Side-chain swaps in a helical minibinder against a Blastopirellula protein

The starting design was a 92-residue minibinder, modelled with its first helix lying along the target and its third helix alongside. The target was a carboxypeptidase regulatory-like domain-containing protein from Blastopirellula, possibly a single domain of it.

Target: MFRNYLKWLALVALTGVIGCGANRGDLPDLVDVTGRITVDGKQTPGLRVVFEPEFGRRSVGFTNEAGEFSLQYLTSVDGAVPGKHTVKVTWEGEGTDAGSSTTSQAVVVIPSRYNIRSELIAIVSQDKHQFEFDLSTKRR

Starting design: SEEEELKLDAEEFVDFVYNFLNKIVKNTDDKAIQRRAVNEMADRVREFLKKNPKAAKFVYESLVEHYKKLLKDEPIVANYMLELAKVAKKHI

Folding the sequences together gives this model.
């Protein structure tokens, strides 16, 4: 009864183990992208940063304690496609407190002009691959 | 004008709601925690519109805009924004 399962298990294990998913020849030419974000002049951690290109896959980064980010194109693949990107910034927070706390003092309010109606543009190239974004929460 | 100020107030309020729910959704998959957060934001919508009844259309429109623009990439938070839009619609 188990002979058919052993044939299937051996086939799957053989193909899965050899790392057939490590084919990097299918990737576009990527540019390593880094940057920094401030909100009202303050280095702000816990921001998700999306570079959404006109053509191709978006890249995503997260700000650290210094407000610095590096973009990933895929898990374990750094960079972004070259060209014009709409940049979208949202707050995801640093903590694990996703509970019932709802005080407005804990929320970093990122205005819609930096995400769903983003006005932020980045043109990525080998010559321009570091970006600084100084966001304001003030009314324009 | 007074109406332009109400629209800005509504948009700032909805920005708060979105950033709060986005944080919750991105930091947990626990639906009970998410539900409690959405219910609290629904109370905040009702309270805001009790104090600012003329802003109801602006709050509704901003919530629907978030839903439409987020639905492709952020469907969980997008659907919560639509749920809150239905709450705001009752005040129009």
């Amino acid at each position: 009864m188990f002979r058919n399962y052993l044939k299937w298990l051996a086939l799957v294990a053989l193909t899965g183990v050899i790392g057939c998913g490590a084919n990097r020849g299918d990737l576009p030419d990527l540019v390593d992208v880094t940057g920094r974000i401030t909100v009202d002049g303050k280095q702000t951690p816990g921001l998700r940063v999306v570079f959404e290109p006109e053509f191709g896959r978006r890249s995503v980064g997260f700000t650290n304690e210094a407000g610095e980010f590096s973009l990933q194109y895929l898990t374990s693949v750094d960079g972004a496609v070259p060209g014009k990107h709409t940049v979208k910034v949202t707050w995801e927070g640093e903590g694990t407190d996703a509970g019932s706390s709802t005080t407005s003092q804990a929320v970093v309010v990122i205005p819609s002009r930096y995400n769903i109606r983003s006005e932020l543009i980045a043109i990525v190239s080998q010559d321009k691959h570091q970006f600084e974004f100084d966001l304001s929460t003030k009314r324009r | 004008s007074e109406e332009e100020e109400l629209k800005l107030d509504a948009e700032e309020f909805v920005d708060f709601v979105y950033n709060f729910l986005n944080k919750i959704v991105k930091n947990t998959d626990d639906k009970a925690i998410q539900r409690r957060a959405v219910n609290e934001m629904a109370d905040r919508v009702r309270e805001f519109l009790k104090k600012n009844p003329k802003a109801a259309k602006f709050v509704y429109e901003s919530l629907v805009e978030h839903y439409k623009k987020l639905l492709k990439d952020e469907p969980i938070v997008a659907n919560y924004m639509l749920e809150l839009a239905k709450v705001a619609k009752k005040h129009i």

The binder's first helix ran from the target's Arg139, past a nonpolar stretch around Val107 and Val109, to Trp91 and Glu92. Its third helix rested on the target's Ile116. Every structure and outcome here was predicted by computer, and none has been tested at the bench. Each variant carried one swap in the best binder so far, which I'll call the template.

We began with E40Y, and honestly, the prediction looked like a big step backward. Glu40, in the binder's second helix, had hydrogen-bonded to the target's Thr102. With tyrosine there was no reliable pose, perhaps because the ring was too bulky to take over that role.

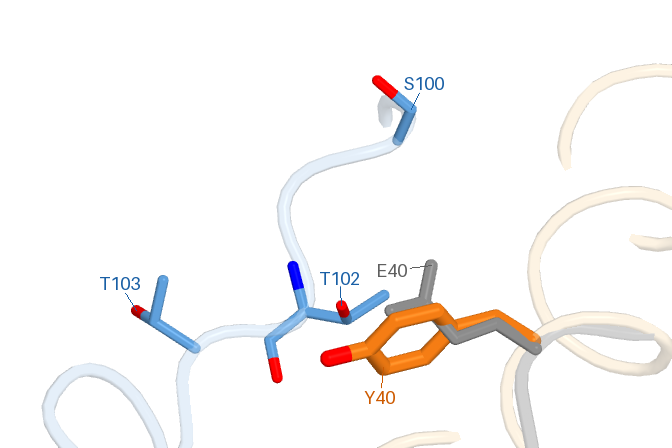
E40Y on the template's pose near target Ser100, Thr102 and Thr103, with the old side chain gray, the new one orange and the target's residues blue. The close-ups each come from a single predicted structure, whose polar contacts are dashed; only those that persist from model to model count as bonds in the text.

With I24M, affinity was estimated to be far lower than the template's. Ile24, in the first helix, had rested against the target's Ala98, and methionine left the placement uncertain. A compact, branched side chain may have suited the spot better than a flexible one.

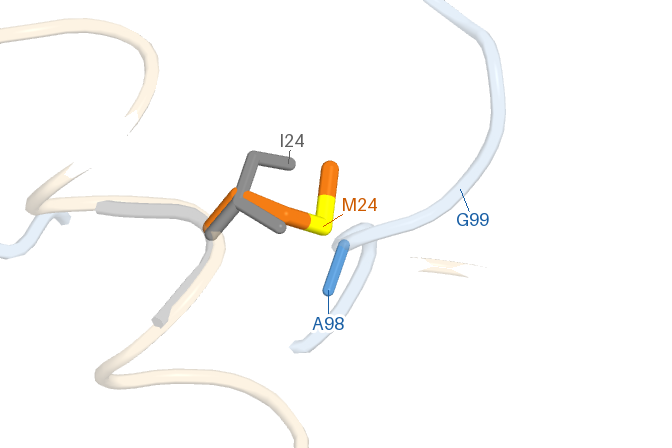
I24M on the template's pose, beside target Ala98 and Gly99.

In silico, Y18F improved affinity, and it became the template. Either ring at this first-helix position lay against the target's Thr90, so the hydroxyl seemed dispensable. The binder's Asp15 lost a hydrogen bond to the target's Ser112, and the contacts did not explain the gain.

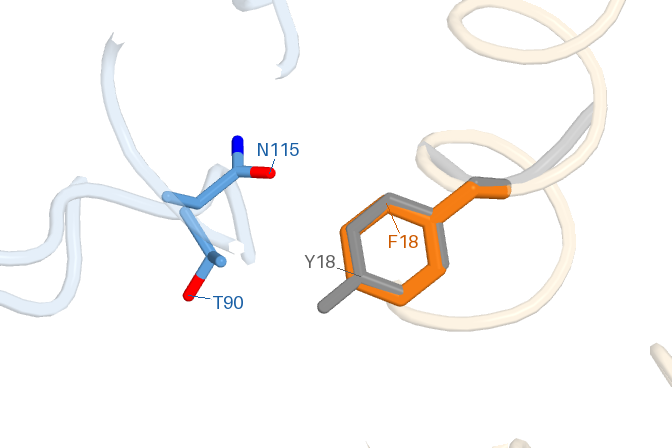
Y18F with target Thr90 and Asn115.

On the next prediction, D15E would make binding much weaker. Asp15, in the first helix, had sat against the target's Pro111 and bonded to the backbone of Ser112. Glutamate kept the charge but gave no dependable pose, suggesting that one extra carbon carried the acid too far.

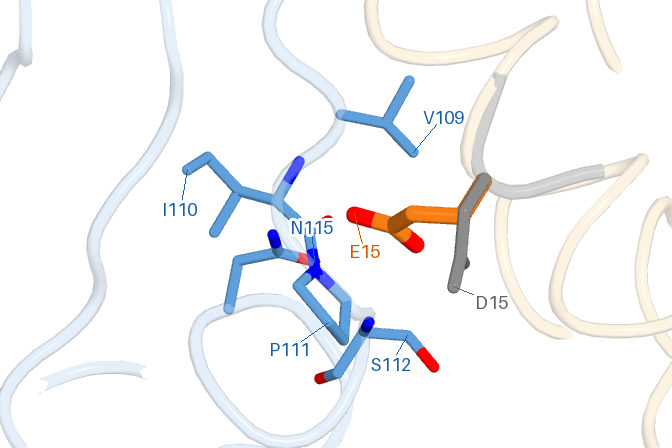
D15E on the template's pose, near target Pro111 and Ser112.

F18M looked, as modelled, like a serious setback. Phe18 had covered the target's Thr90, and with methionine the binder could not be placed with confidence. Tyrosine and phenylalanine had both supported a pose, so a flat ring probably mattered beyond mere greasiness.

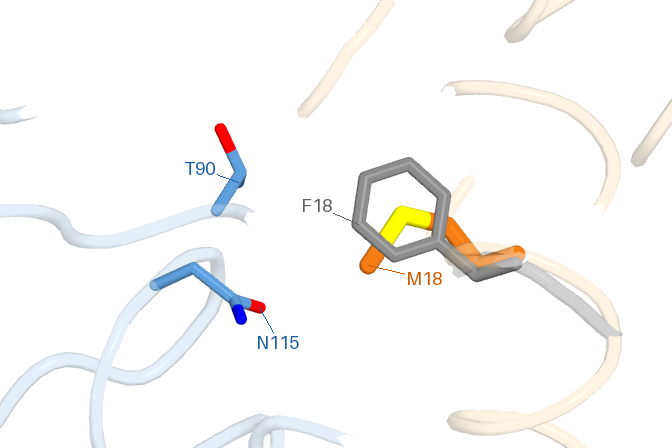
F18M on the template's pose, with target Thr90 and Asn115.

The estimated affinity of D73N was far below the template's. Asp73, in the third helix, had formed a salt bridge with the target's Arg58, though it also lay near the like-charged Glu52. Neutral asparagine yielded no trustworthy pose, so the attraction apparently outweighed the repulsion.

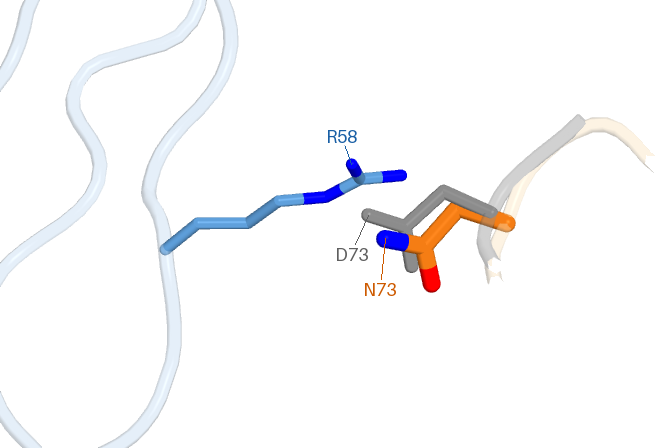
D73N on the template's pose, facing target Arg58.

Computed affinity declined steeply with D15W. Tryptophan replaced the small acid that had met the target's Pro111 and the Ser112 backbone, and no clear pose emerged. Like glutamate, it may have been too large for the site.

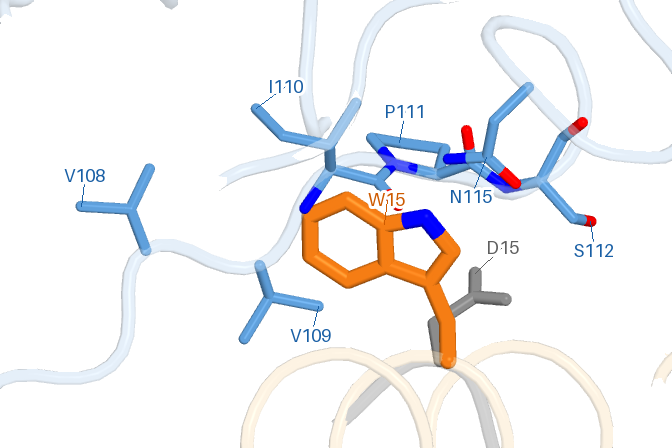
D15W on the template's pose, along target Val108 to Ser112.

E74R was predicted to make binding much weaker. Glu74, in the loop after the third helix, had paired with the target's Arg48. The swap left the docking unresolved, plausibly because it set one positive charge against another.

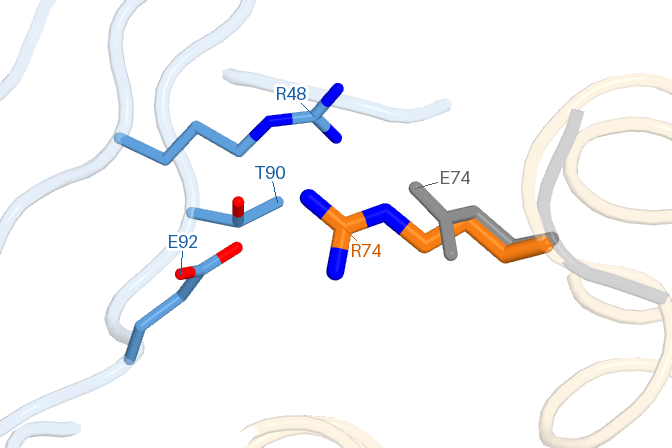
E74R on the template's pose, with target Arg48, Thr90 and Glu92.

Honestly, E12D looked like a large step backward in the model. Glu12, in the first helix, had lain along the target's Arg139 and formed a salt bridge with it. Aspartate gave no convincing pose, and may have been too short to do both jobs.

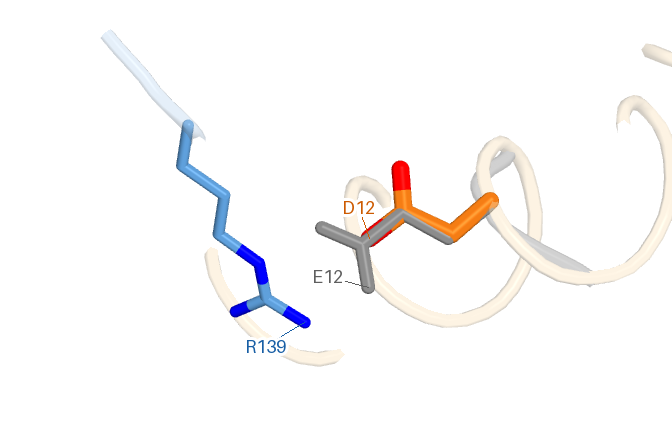
E12D on the template's pose, beside target Arg139.

For R44W, affinity was estimated to be much lower than the template's. Arg44, in the second helix, had only grazed the target's Ser104, yet tryptophan left no reliable pose. So slight a contact did not explain so large a loss.

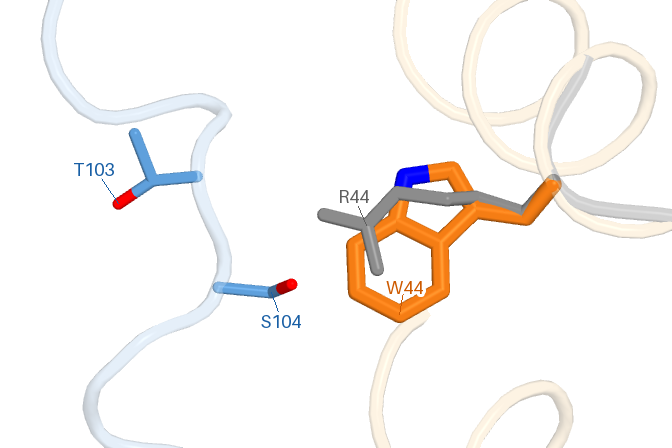
R44W on the template's pose, near target Thr103 and Ser104.

In silico, K23Y raised affinity, and it was carried forward with Y18F. Lys23, in the first helix, had been touching the target's Trp91 and Thr96. Tyrosine kept Trp91, spread across Glu92, Gly93, Thr102, Thr103 and Gln105, and hydrogen-bonded to the Thr102 backbone. A broad ring with a polar tip seemed well matched to these loops. Elsewhere, the binder's Asp15 regained its bond to Ser112, and its Asp73 no longer sat close to the target's Glu52.

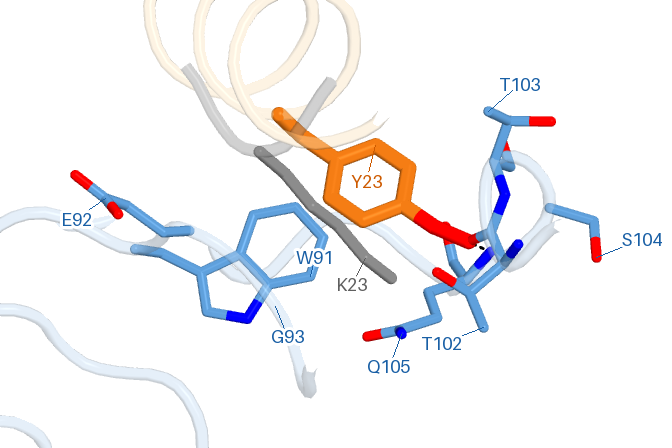
K23Y among target Trp91 to Gly93 and Thr102 to Gln105.

By prediction, N22R would weaken binding sharply. Asn22, a neighbor in the same helix, had hydrogen-bonded to the backbone of the target's Trp91. Arginine produced no credible pose, perhaps because it was too long for such a close approach.

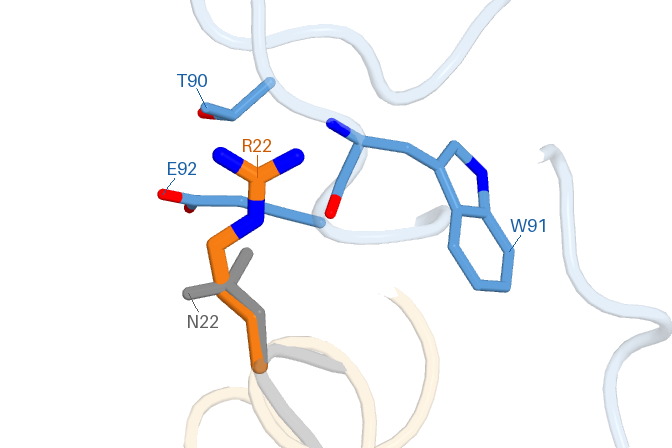
N22R on the template's pose, with target Thr90, Trp91 and Glu92.

N19S looked like an improvement in the model, and it joined the template. Asn19, midway along the first helix, had touched the target's Val109 and bonded to the Ile110 backbone. Serine kept only the bond, and the binder's Asp15 again lost one to Ser112. The smaller side chain may have fitted more easily, though the contacts alone did not account for the gain.

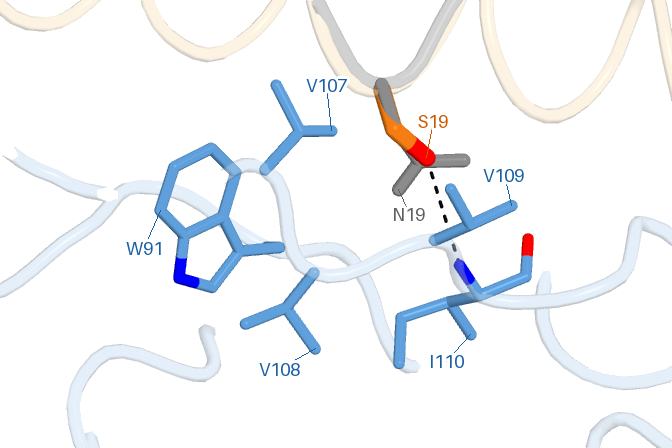
N19S with target Trp91 and Val107 to Ile110.

The affinity of E65D was estimated to be close to the template's, so it was not kept. Glu65, in the third helix, had leaned on the target's Ile116 and Arg117 and formed a salt bridge with the latter. Aspartate retained just the bridge, suggesting the packing was dispensable. Meanwhile the binder's Glu11 lost its own bridge to Arg117, and its Tyr23 picked up the target's Glu92.

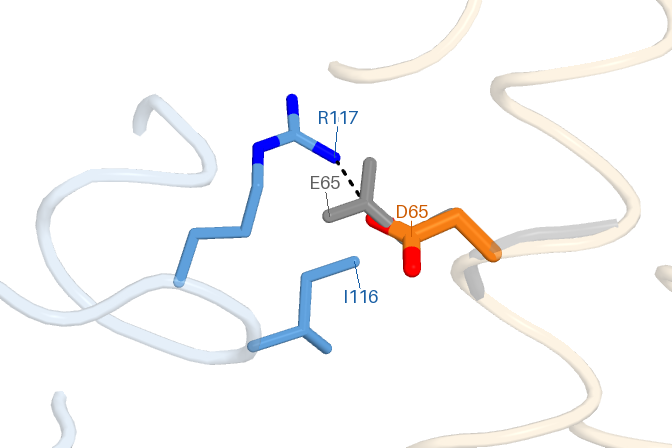
E65D beside target Ile116 and Arg117.

In silico, K69L was on par with the template, which stayed unchanged. Lysine and leucine at this third-helix position both rested on the target's Ile116. The binder's Glu65 slipped off Ile116, while its Glu5 and Tyr23 gained contacts with the target's Arg139 and Glu92, respectively, to no evident net benefit.

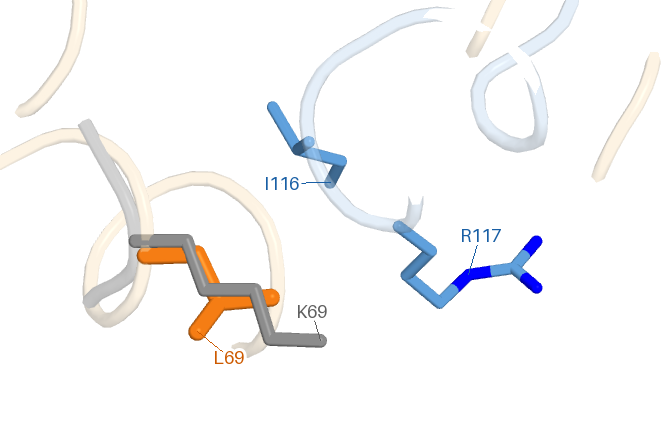
K69L beside target Ile116 and Arg117.

On its prediction, K69E would leave binding about the same, and it too was set aside. Glutamate still touched the target's Ile116, and the binder's Asp73 added packing against the target's Arg58. With positive, neutral and negative side chains faring alike, position 69 seemed to contribute through its carbon chain.

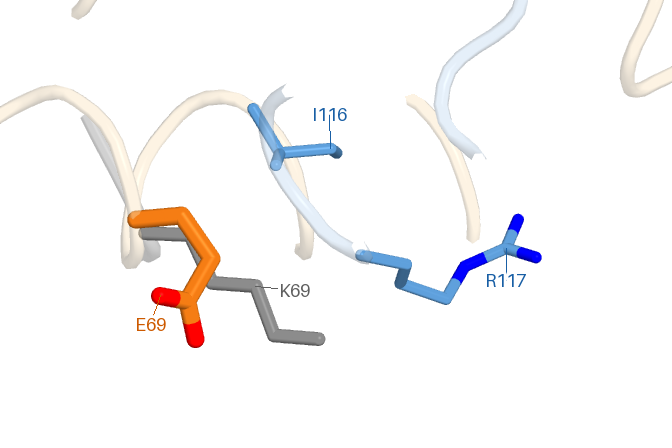
K69E beside target Ile116 and Arg117.

D15W came up again on the updated template, and the prediction looked like a major step backward. Asp15 had been nestled against the target's Pro111 and Ser112, still bonded to the latter's backbone. Tryptophan once more gave no dependable pose, so the intervening swaps had apparently not made room for it.

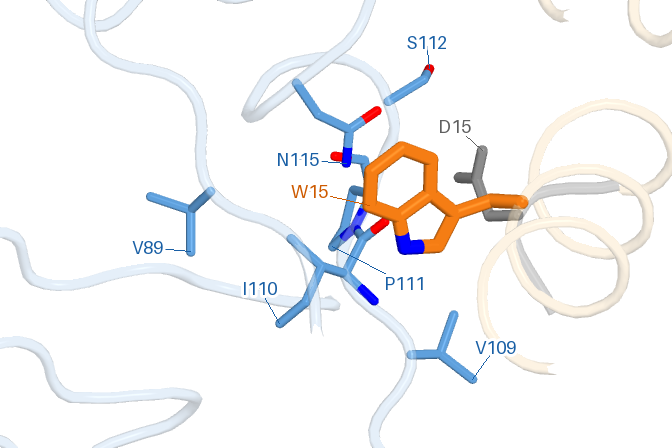
D15W on the template's pose, near target Val109 to Ser112.

With F20W, estimated affinity was far lower than the template's. Phe20, in the first helix, had packed against the target's Val107, whereas tryptophan found no lasting contact. The binder shifted, and its Tyr23 lost touch with the target's Gln105. The larger ring probably did not fit the original arrangement.

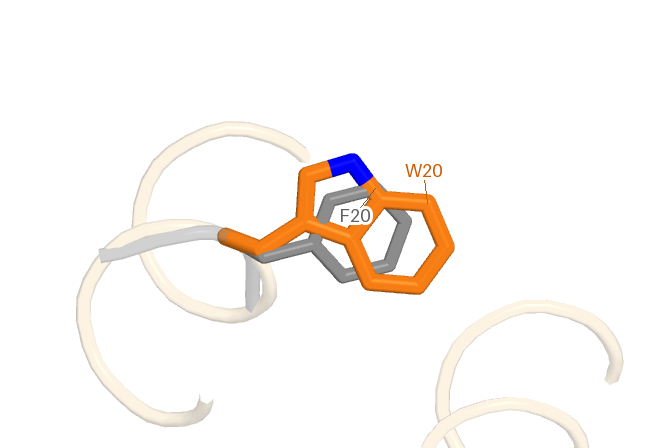
F20W with the old binder laid onto the new pose, and no target residue near enough to be drawn.

The best design therefore carried Y18F, N19S and K23Y. It was predicted to bind far better than the start, with a confidently modelled interface.

Final design: SEEEELKLDAEEFVDFVFSFLNYIVKNTDDKAIQRRAVNEMADRVREFLKKNPKAAKFVYESLVEHYKKLLKDEPIVANYMLELAKVAKKHI

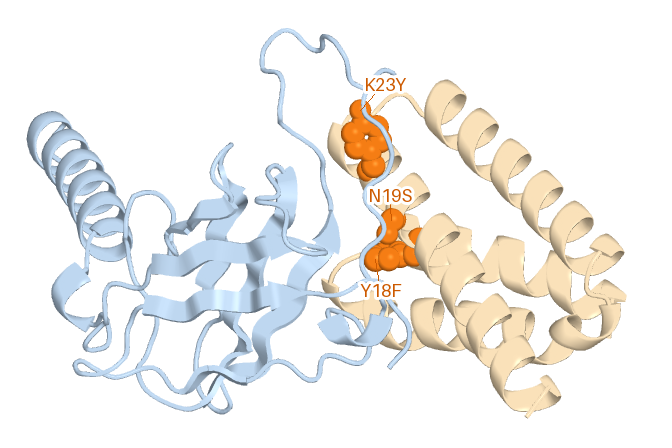
The final complex, with the target pale blue, the binder pale orange and the side chains changed from the start as orange spheres.

So what did this target want? The predictions favored aromatic rings along the binder's first helix: Phe18 on the target's Thr90, Phe20 and the untested Phe16 on its valines, and Tyr23 spanning Trp91 and the nearby loops. Among these, they favored short polar side chains, with Asp15, Ser19 and Asn22 bonding to the target's backbone at Ser112, Ile110 and Trp91.

Around the edges, the predictions favored acids facing the target's arginines: Glu12 for Arg139, Asp73 for Arg58 and Glu74 for Arg48. Near the target's Ile116 and Arg117 there was latitude, with either acid serving at binder position 65 and lysine, leucine or glutamate at 69.

They argued against enlarging binder positions 15, 20 or 22, shortening Glu12, giving up the ring at 18, or losing the negative charge at 73 or 74. Methionine at 24 and bulky rings at 40 and 44 also fared poorly on earlier templates, although none of those positions appeared in the final modelled interface.